# Designing a minibinder against bacterial 30S ribosomal protein S30

The binder covers a surface of bacterial 30S ribosomal protein S30 formed mainly by two helices, where nonpolar side chains lie among charged ones. It is a 69-residue minibinder that meets this surface chiefly through its second and third helices.

Target sequence: MAMASNVTYRDLDASEALNAIISKRLTKLGRYCSDIKHSRVVLDSPHNHKHKGKQFRATVEIDLKGNPINICQDDPSIHVAVRDAFDVAERKLKSHAKQLQSRRHRQRPDLDDSFDAVAS

Starting binder sequence: SNEDVREARRGLRAFMREARELAREGDEEEILRLFFELLVELIKLRSDEVMDLFLDVIDEVADLIKSMR

Modelled complex:
């Protein structure tokens, strides 16, 4: 099921192409974890007064039931920053799904585990 | 459609060949320009499968860009 997604551009022009990429990545994240209530992506070009030149920042905010994930990646290329941020988000969501599996086992570990694969 | 997916795959392969040549020349800006142009064309197909292929290429492009640094 597609999540409600918001892409905010700060100090950057909005891009329909980037919106499409981000929307697709957010949908794929939902496949890893059904607990996502909301997700937001913020793209910005923070202070570039440093000697390294232009930097772009991609922030992926995922609202899980009481356990939010916030990931921020910087790169001279906005496309790389976005890819890196979503790679980290994916890893954290997979870890979160593993934790949910552990909680289900604590409730009724032996019987639920065997029959939960069918029910859920 | 299958035709759209096959054509997109061919276009993405051709793009990656060009991107690797541009990487050897150190032209990161041109790689990103061509990549973005291709994306704009591919989203017009309104195909979820084509976008899946494009996401795979994003990973390759990001790795290529990082290797140039």
């Amino acid at each position: 099921m597609a999540m409600a997604s918001n892409v905010t551009y700060r100090d950057l022009d909005a891009s329909e192409a980037l919106n499409a990429i981000i929307s697709k990545r957010l949908t794929k994240l939902g496949r890893y974890c059904s607990d996502i209530k909301h997700s937001r992506v913020v793209l910005d070009s923070p202070h570039n007064h440093k000697h390294k030149g232009k930097q772009f920042r991609a922030t992926v905010e995922i609202d899980l039931k009481g356990n939010p994930i916030n990931i921020c990646q910087d790169d001279p290329s906005i496309h790389v920053a976005v890819r890196d941020a979503f790679d980290v988000a994916e890893r954290k969501l997979k870890s979160h799904a593993k934790q949910l599996q552990s909680r289900r086992h604590r409730q009724r570990p032996d019987l639920d585990d065997s029959f939960d694969a069918v029910a859920s | 459609s299958n035709e759209d997916v096959r054509e997109a795959r061919r276009g993405l392969r051709a793009f990656m060949r060009e991107a690797r040549e541009l990487a050897r020349e150190g032209d990161e800006e041109e790689i990103l320009r061509l990549f973005f142009e291709l994306l704009v064309e591919l989203i017009k197909l309104r195909s979820d499968e084509v976008m899946d292929l494009f996401l795979d290429v994003i990973d390759e492009v990001a790795d290529l860009i990082k290797s140039m640094r």

Every effect described here rests on how a structure prediction model scores the interface, so structures and outcomes alike are computed, not measured. Each variant is built from and compared with the reference, the best design up to that point. All changes are to the binder.

1. E28Y changes a helix 2 glutamate that only grazes target S77. The variant is inferior by the score. The model cannot place it reliably on the target, so there are no contacts to explain the loss.

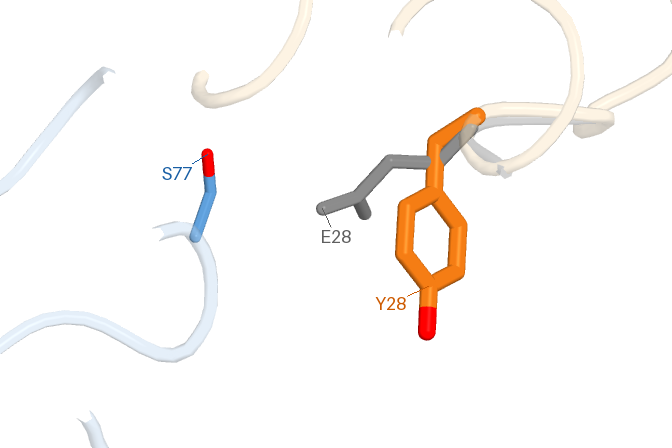
E28Y near target S77, overlaid on the reference pose, with the old side chain gray, the new one orange and the target residue blue. Only one of the repeated predictions is pictured each time, with dashes for its possible hydrogen bonds; only those that persist from model to model count as bonds in the text.

2. F36D replaces a helix 2 phenylalanine that rests against target A17 and H79. The variant is predicted to bind far more tightly and becomes the reference. The aspartate hydrogen-bonds to target H79, suggesting that a small polar partner suits this histidine better than a bulky ring. Shifts elsewhere may help: binder M51 and A62 gain contact with target A20 and V80, respectively, and binder D59 no longer lies close to the like charge of target D87.

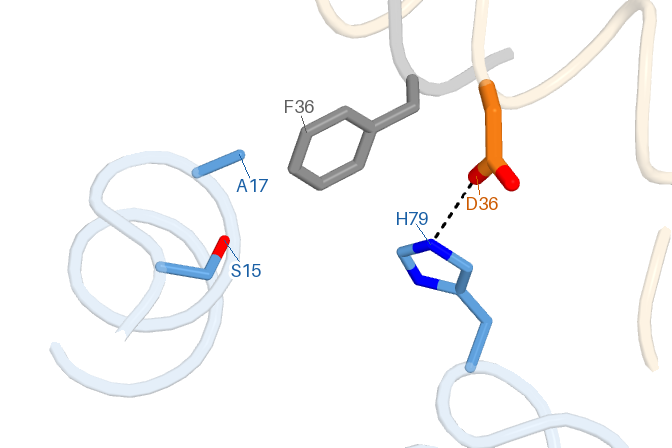
F36D with target S15, A17 and H79.

3. D48E+I65P alters two helix 3 residues, an aspartate salt-bridged to target K24 and an isoleucine touching target V80. Predicted binding is much weaker, and no dependable pose emerges. Proline lacks the backbone NH that a helix uses for hydrogen bonding, which makes it the likelier cause, although the two changes are not separated.

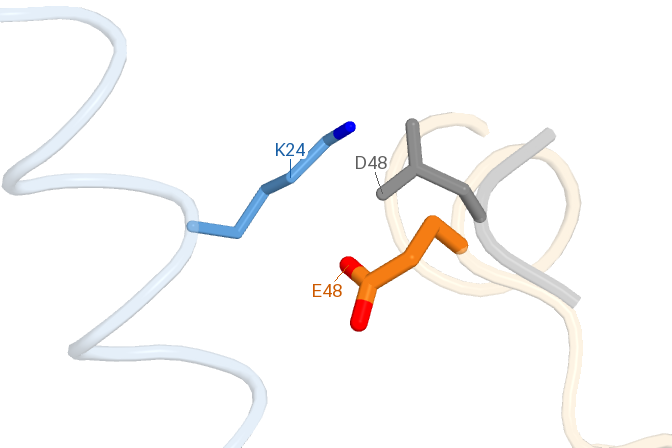
D48E beside target K24, overlaid on the reference pose.

4. I65W puts tryptophan in place of the same isoleucine against target V80. By the score, this variant is inferior. The tryptophan makes no consistent contact with the target, probably because its broad ring cannot settle where the compact isoleucine fits.

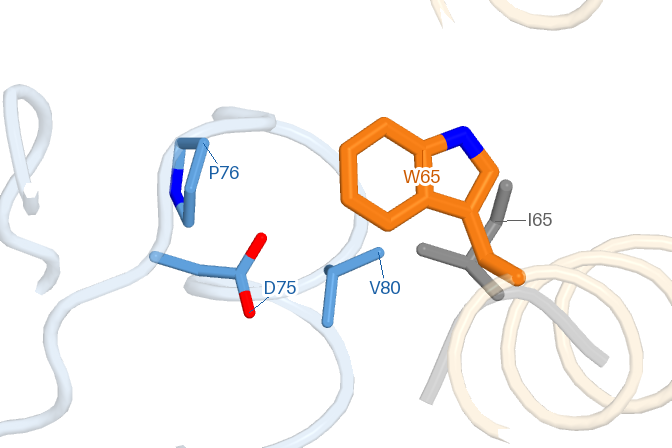
I65W with target D75, P76 and V80.

5. I43V shortens a helix 2 side chain that lies against target A17 and A20. The score is essentially unchanged, and the reference keeps isoleucine. Valine still reaches target A17, so the lost contact with A20 appears to matter little.

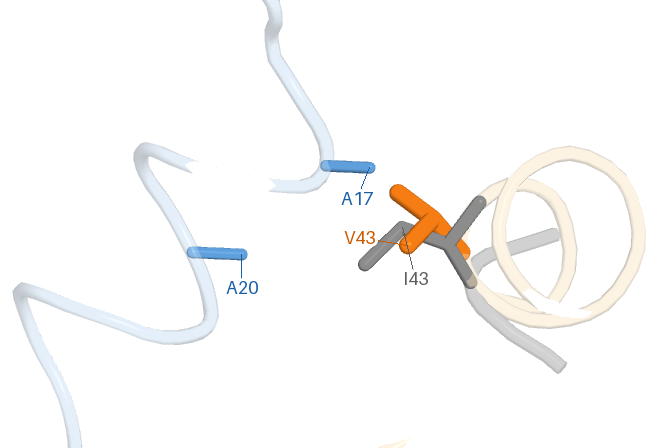
I43V with target A17 and A20.

6. K66R+R69Q changes the binder's C-terminal end. The lysine touches target V80 and forms a salt bridge with D84, while the arginine pairs with target D75 and leans on P76. The variant is far inferior by the score. Its placement is uncertain, and this comparison alone cannot assign the loss to either change.

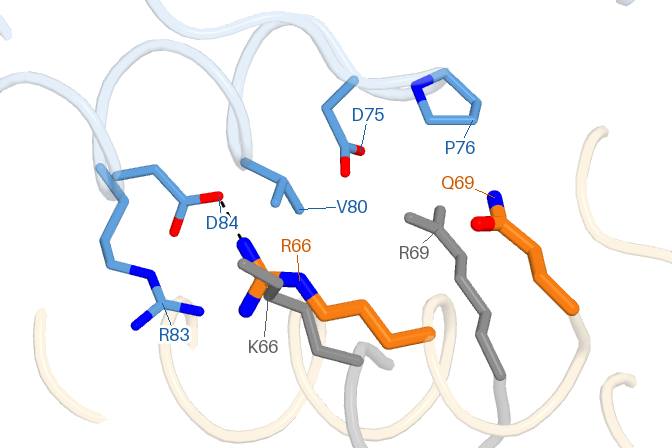
K66R+R69Q with target D75, P76, V80, R83 and D84.

7. L39Y exchanges a helix 2 leucine, in contact with target A17 and I21, for tyrosine. The variant is predicted to bind more weakly. The ring lies against target E16, A17 and A20 and misses I21. Binder D36 loses its hydrogen bond to target H79, and binder M51 loses target A20, so the added bulk seems to disturb the surrounding fit.

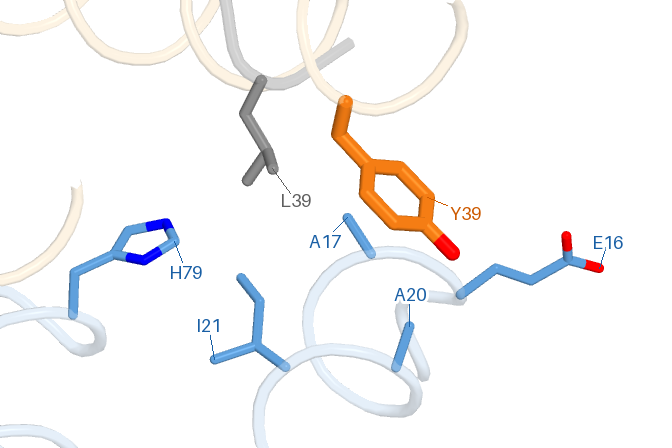
L39Y with target E16, A17, A20, I21 and H79.

8. D52W+R69Y substitutes aromatic residues for an aspartate that pairs with target K24 and K28 and for the arginine at target D75 and P76. The model predicts much weaker binding and finds no reliable pose. Neither new side chain can form a salt bridge, a plausible reason for the loss, but their separate shares are unknown.

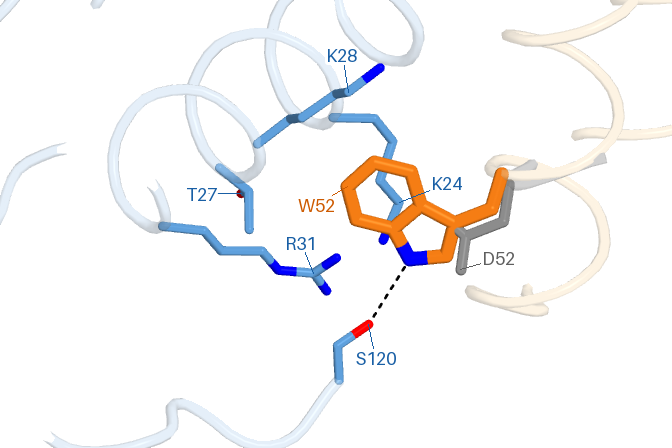
D52W with target K24, T27, K28 and R31.

9. L39V+D59Q changes the leucine against target A17 and I21, together with a helix 3 aspartate that has a salt bridge to target R25 and a backbone hydrogen bond with R83. The variant is superior by the score, and both changes enter the reference. Valine retains target A17, while glutamine hydrogen-bonds to target R83 and D87 and lies along R83. Binder D36 also gains contact with target A17, and binder V40 with target E16. An amide can both donate and accept hydrogen bonds, which may suit this patch of mixed charge, and the smaller valine may let helix 2 sit closer. Neither change can be credited alone.

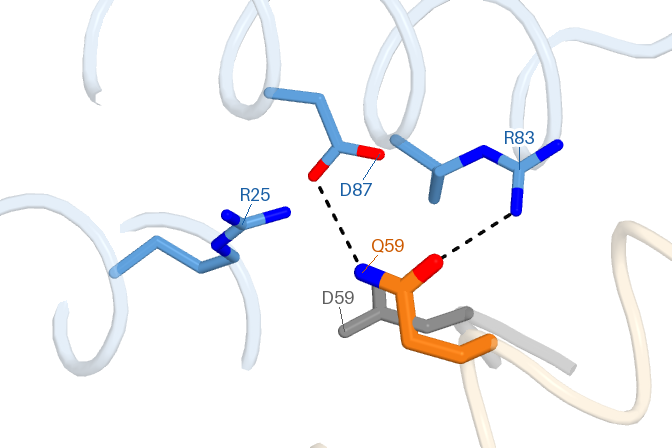
D59Q with target R25, R83 and D87.

10. I58F places a ring at a helix 3 position where isoleucine touches target I21 and R83. Predicted binding is tighter, and the variant becomes the reference. Phenylalanine keeps both contacts and extends to target H79 and V82, probably filling the space between the two target helices more completely.

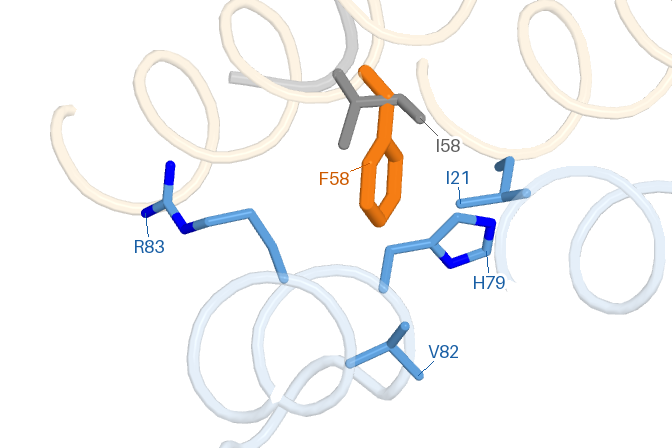
I58F with target I21, H79, V82 and R83.

11. F58L+R69I replaces that phenylalanine, which contacts target I21, H79, V82 and R83, and the arginine at target D75 and P76. The result is far inferior by the score, with no trustworthy pose. Loss of the ring's packing, loss of the salt bridge, or both could be responsible.

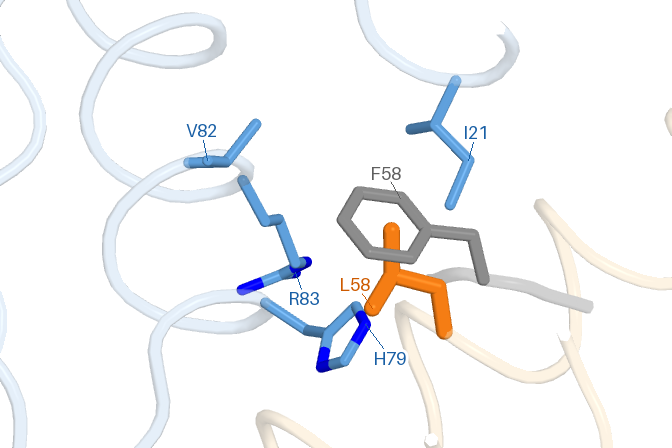
F58L, from F58L+R69I, with target I21, H79, V82 and R83.

12. F58L+R69Q starts from the same two residues and contacts, this time ending the chain with glutamine. The variant is predicted to bind far more weakly. Leucine only brushes target I21, whereas glutamine hydrogen-bonds to target D75 and stays against P76. Binder K66 loses both its salt bridge to target D84 and its closeness to the like-charged R83. The space vacated by the ring is a likely source of the loss.

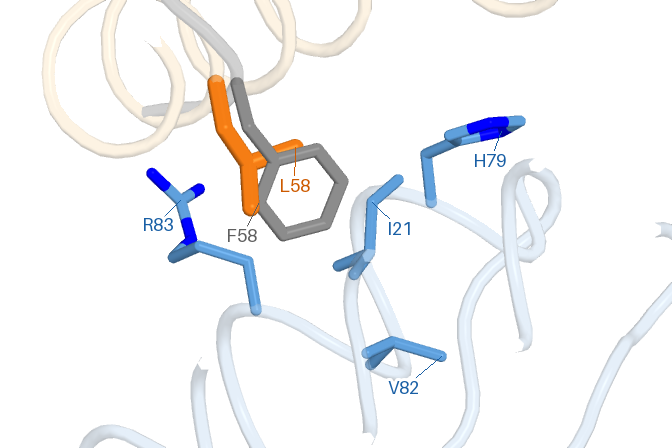
F58L, from F58L+R69Q, with target I21, H79, V82 and R83.

13. A62F enlarges a helix 3 alanine that sits against target R83. By the score, the variant is greatly inferior. The new ring touches target H79, V80 and R83, but binder F58, Q59 and I65 lose their packing against target V82, R83 and V80, respectively. The ring appears to gain its contacts by crowding out those of its neighbors.

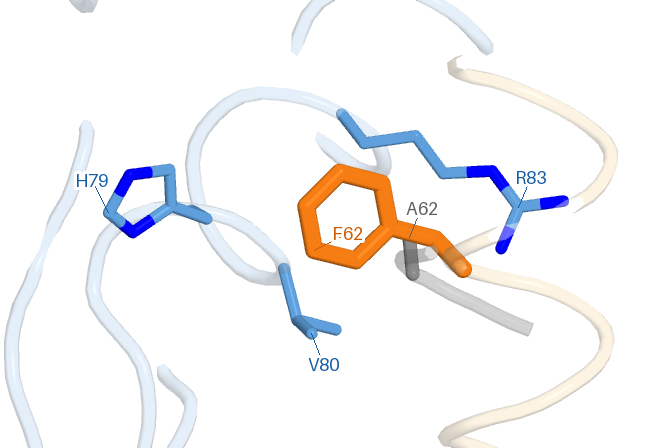
A62F with target H79, V80 and R83.

14. R69Q alone replaces the arginine that pairs with target D75 and touches P76. Predicted binding is about the same, and the reference keeps arginine. Glutamine holds both partners, now with a hydrogen bond to target D75. Binder K66 leaves target V80, R83 and D84 to pair with D75, which may compensate, and binder A62 gains target V80. This result points to F58L as the main liability in variant 12. It also casts suspicion on K66R in variant 6, though that variant has an earlier reference.

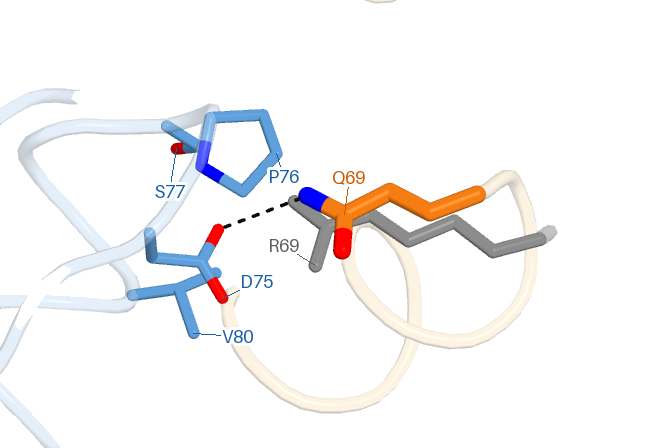
R69Q with target D75, P76, S77 and V80.

15. A62V adds two methyl groups to the alanine against target R83. The variant scores about level with the reference and is not carried forward. Valine touches target V80 as well as R83, while binder F35, F58 and I65 lose target H79, V82 and V80, respectively. Gains and losses seem to balance at this size, unlike with phenylalanine.

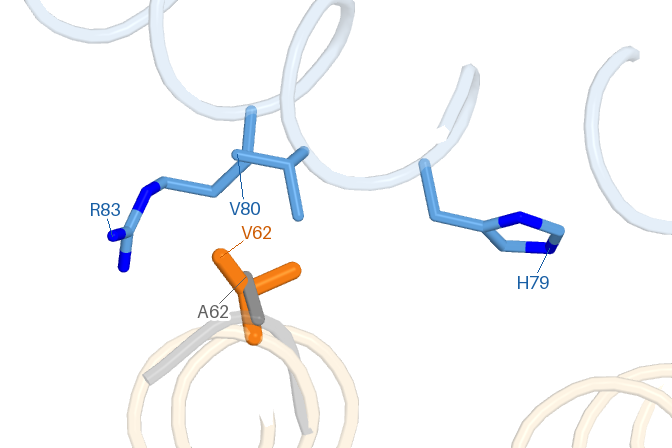
A62V with target H79, V80 and R83.

16. F54A removes a helix 3 ring that rests on target I21. The score hardly moves, and phenylalanine stays. Alanine scarcely reaches target I21, and binder Q59 loses its hydrogen bond to target R83. New contacts may offset this: binder D48 forms a backbone hydrogen bond with target K24, and binder M51 and A62 meet target A20 and V80, respectively.

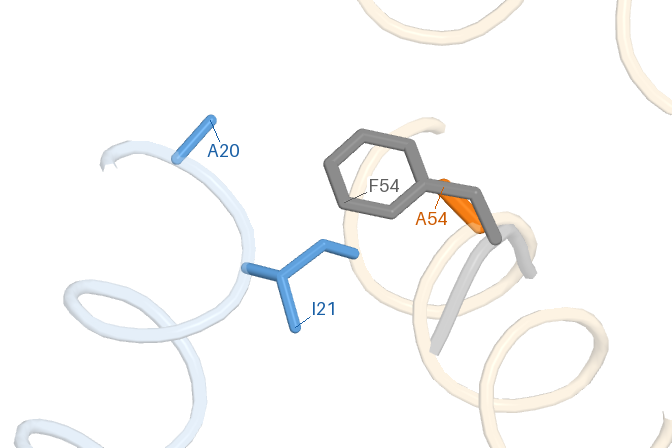
F54A with target A20 and I21.

17. V39A trims the valine that contacts target A17. The variant is predicted to bind about as tightly as the reference, which stands. Alanine still touches target A17, and binder D48 and Q59 gain backbone hydrogen bonds with target K24 and R83, respectively. A small side chain appears sufficient here.

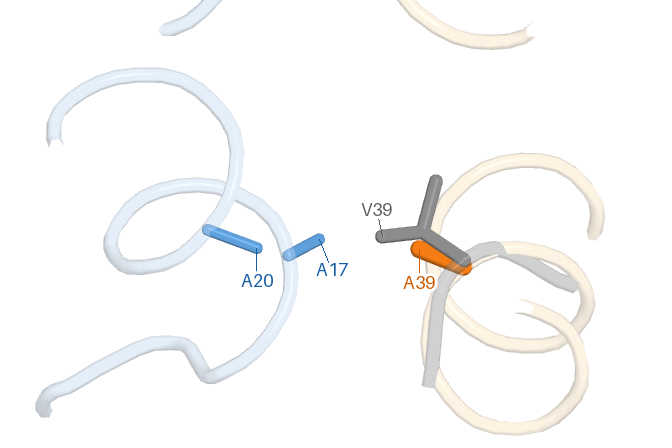
V39A with target A17 and A20.

The best design overall is variant 10, which carries F36D+L39V+I58F+D59Q. It is far superior to the start by the score, and its interface is predicted with confidence.

Final binder sequence: SNEDVREARRGLRAFMREARELAREGDEEEILRLFDELVVELIKLRSDEVMDLFLDVFQEVADLIKSMR

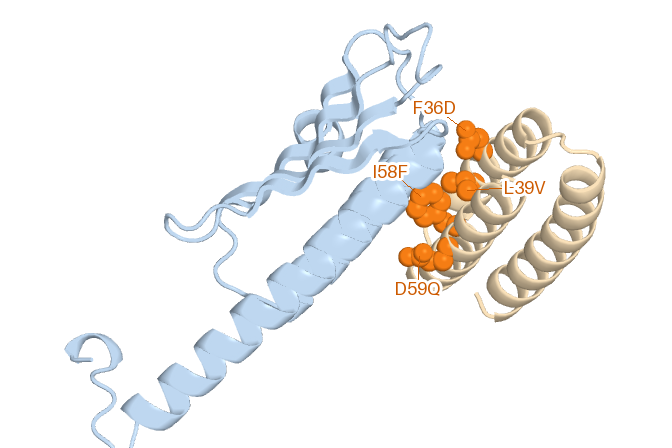
The final complex, with the target pale blue, the binder pale orange and the side chains that differ from the start as orange spheres.

The predictions favor a binder with a closely fitted nonpolar center and matched polar groups around it. The clearest preferences are for phenylalanine at binder position 58, spanning target I21, H79, V82 and R83, and for aspartate at position 36, hydrogen-bonded to target H79. A small side chain at position 39, against target A17, and glutamine at 59, bridging target R83 and D87, are favored as a pair. Binder L55 and I65 extend the packing to target I21 and V80, respectively, although L55 is never varied.

Around this center, the modelled salt bridges join binder D52 to target K24 and K28, binder D63 to target R83, binder K66 to target D84, and binder R69 to target D75. None is shown to be individually essential, and glutamine serves about as well at position 69. Valine at 43 or 62 and alanine at 39 or 54 are also tolerated singly. The predictions disfavor large aromatic residues at binder positions 28, 36, 39, 62 and 65 and, on the evidence of paired changes, leucine at 58, proline at 65 and the joint replacement of the charges at 52 and 69 with rings.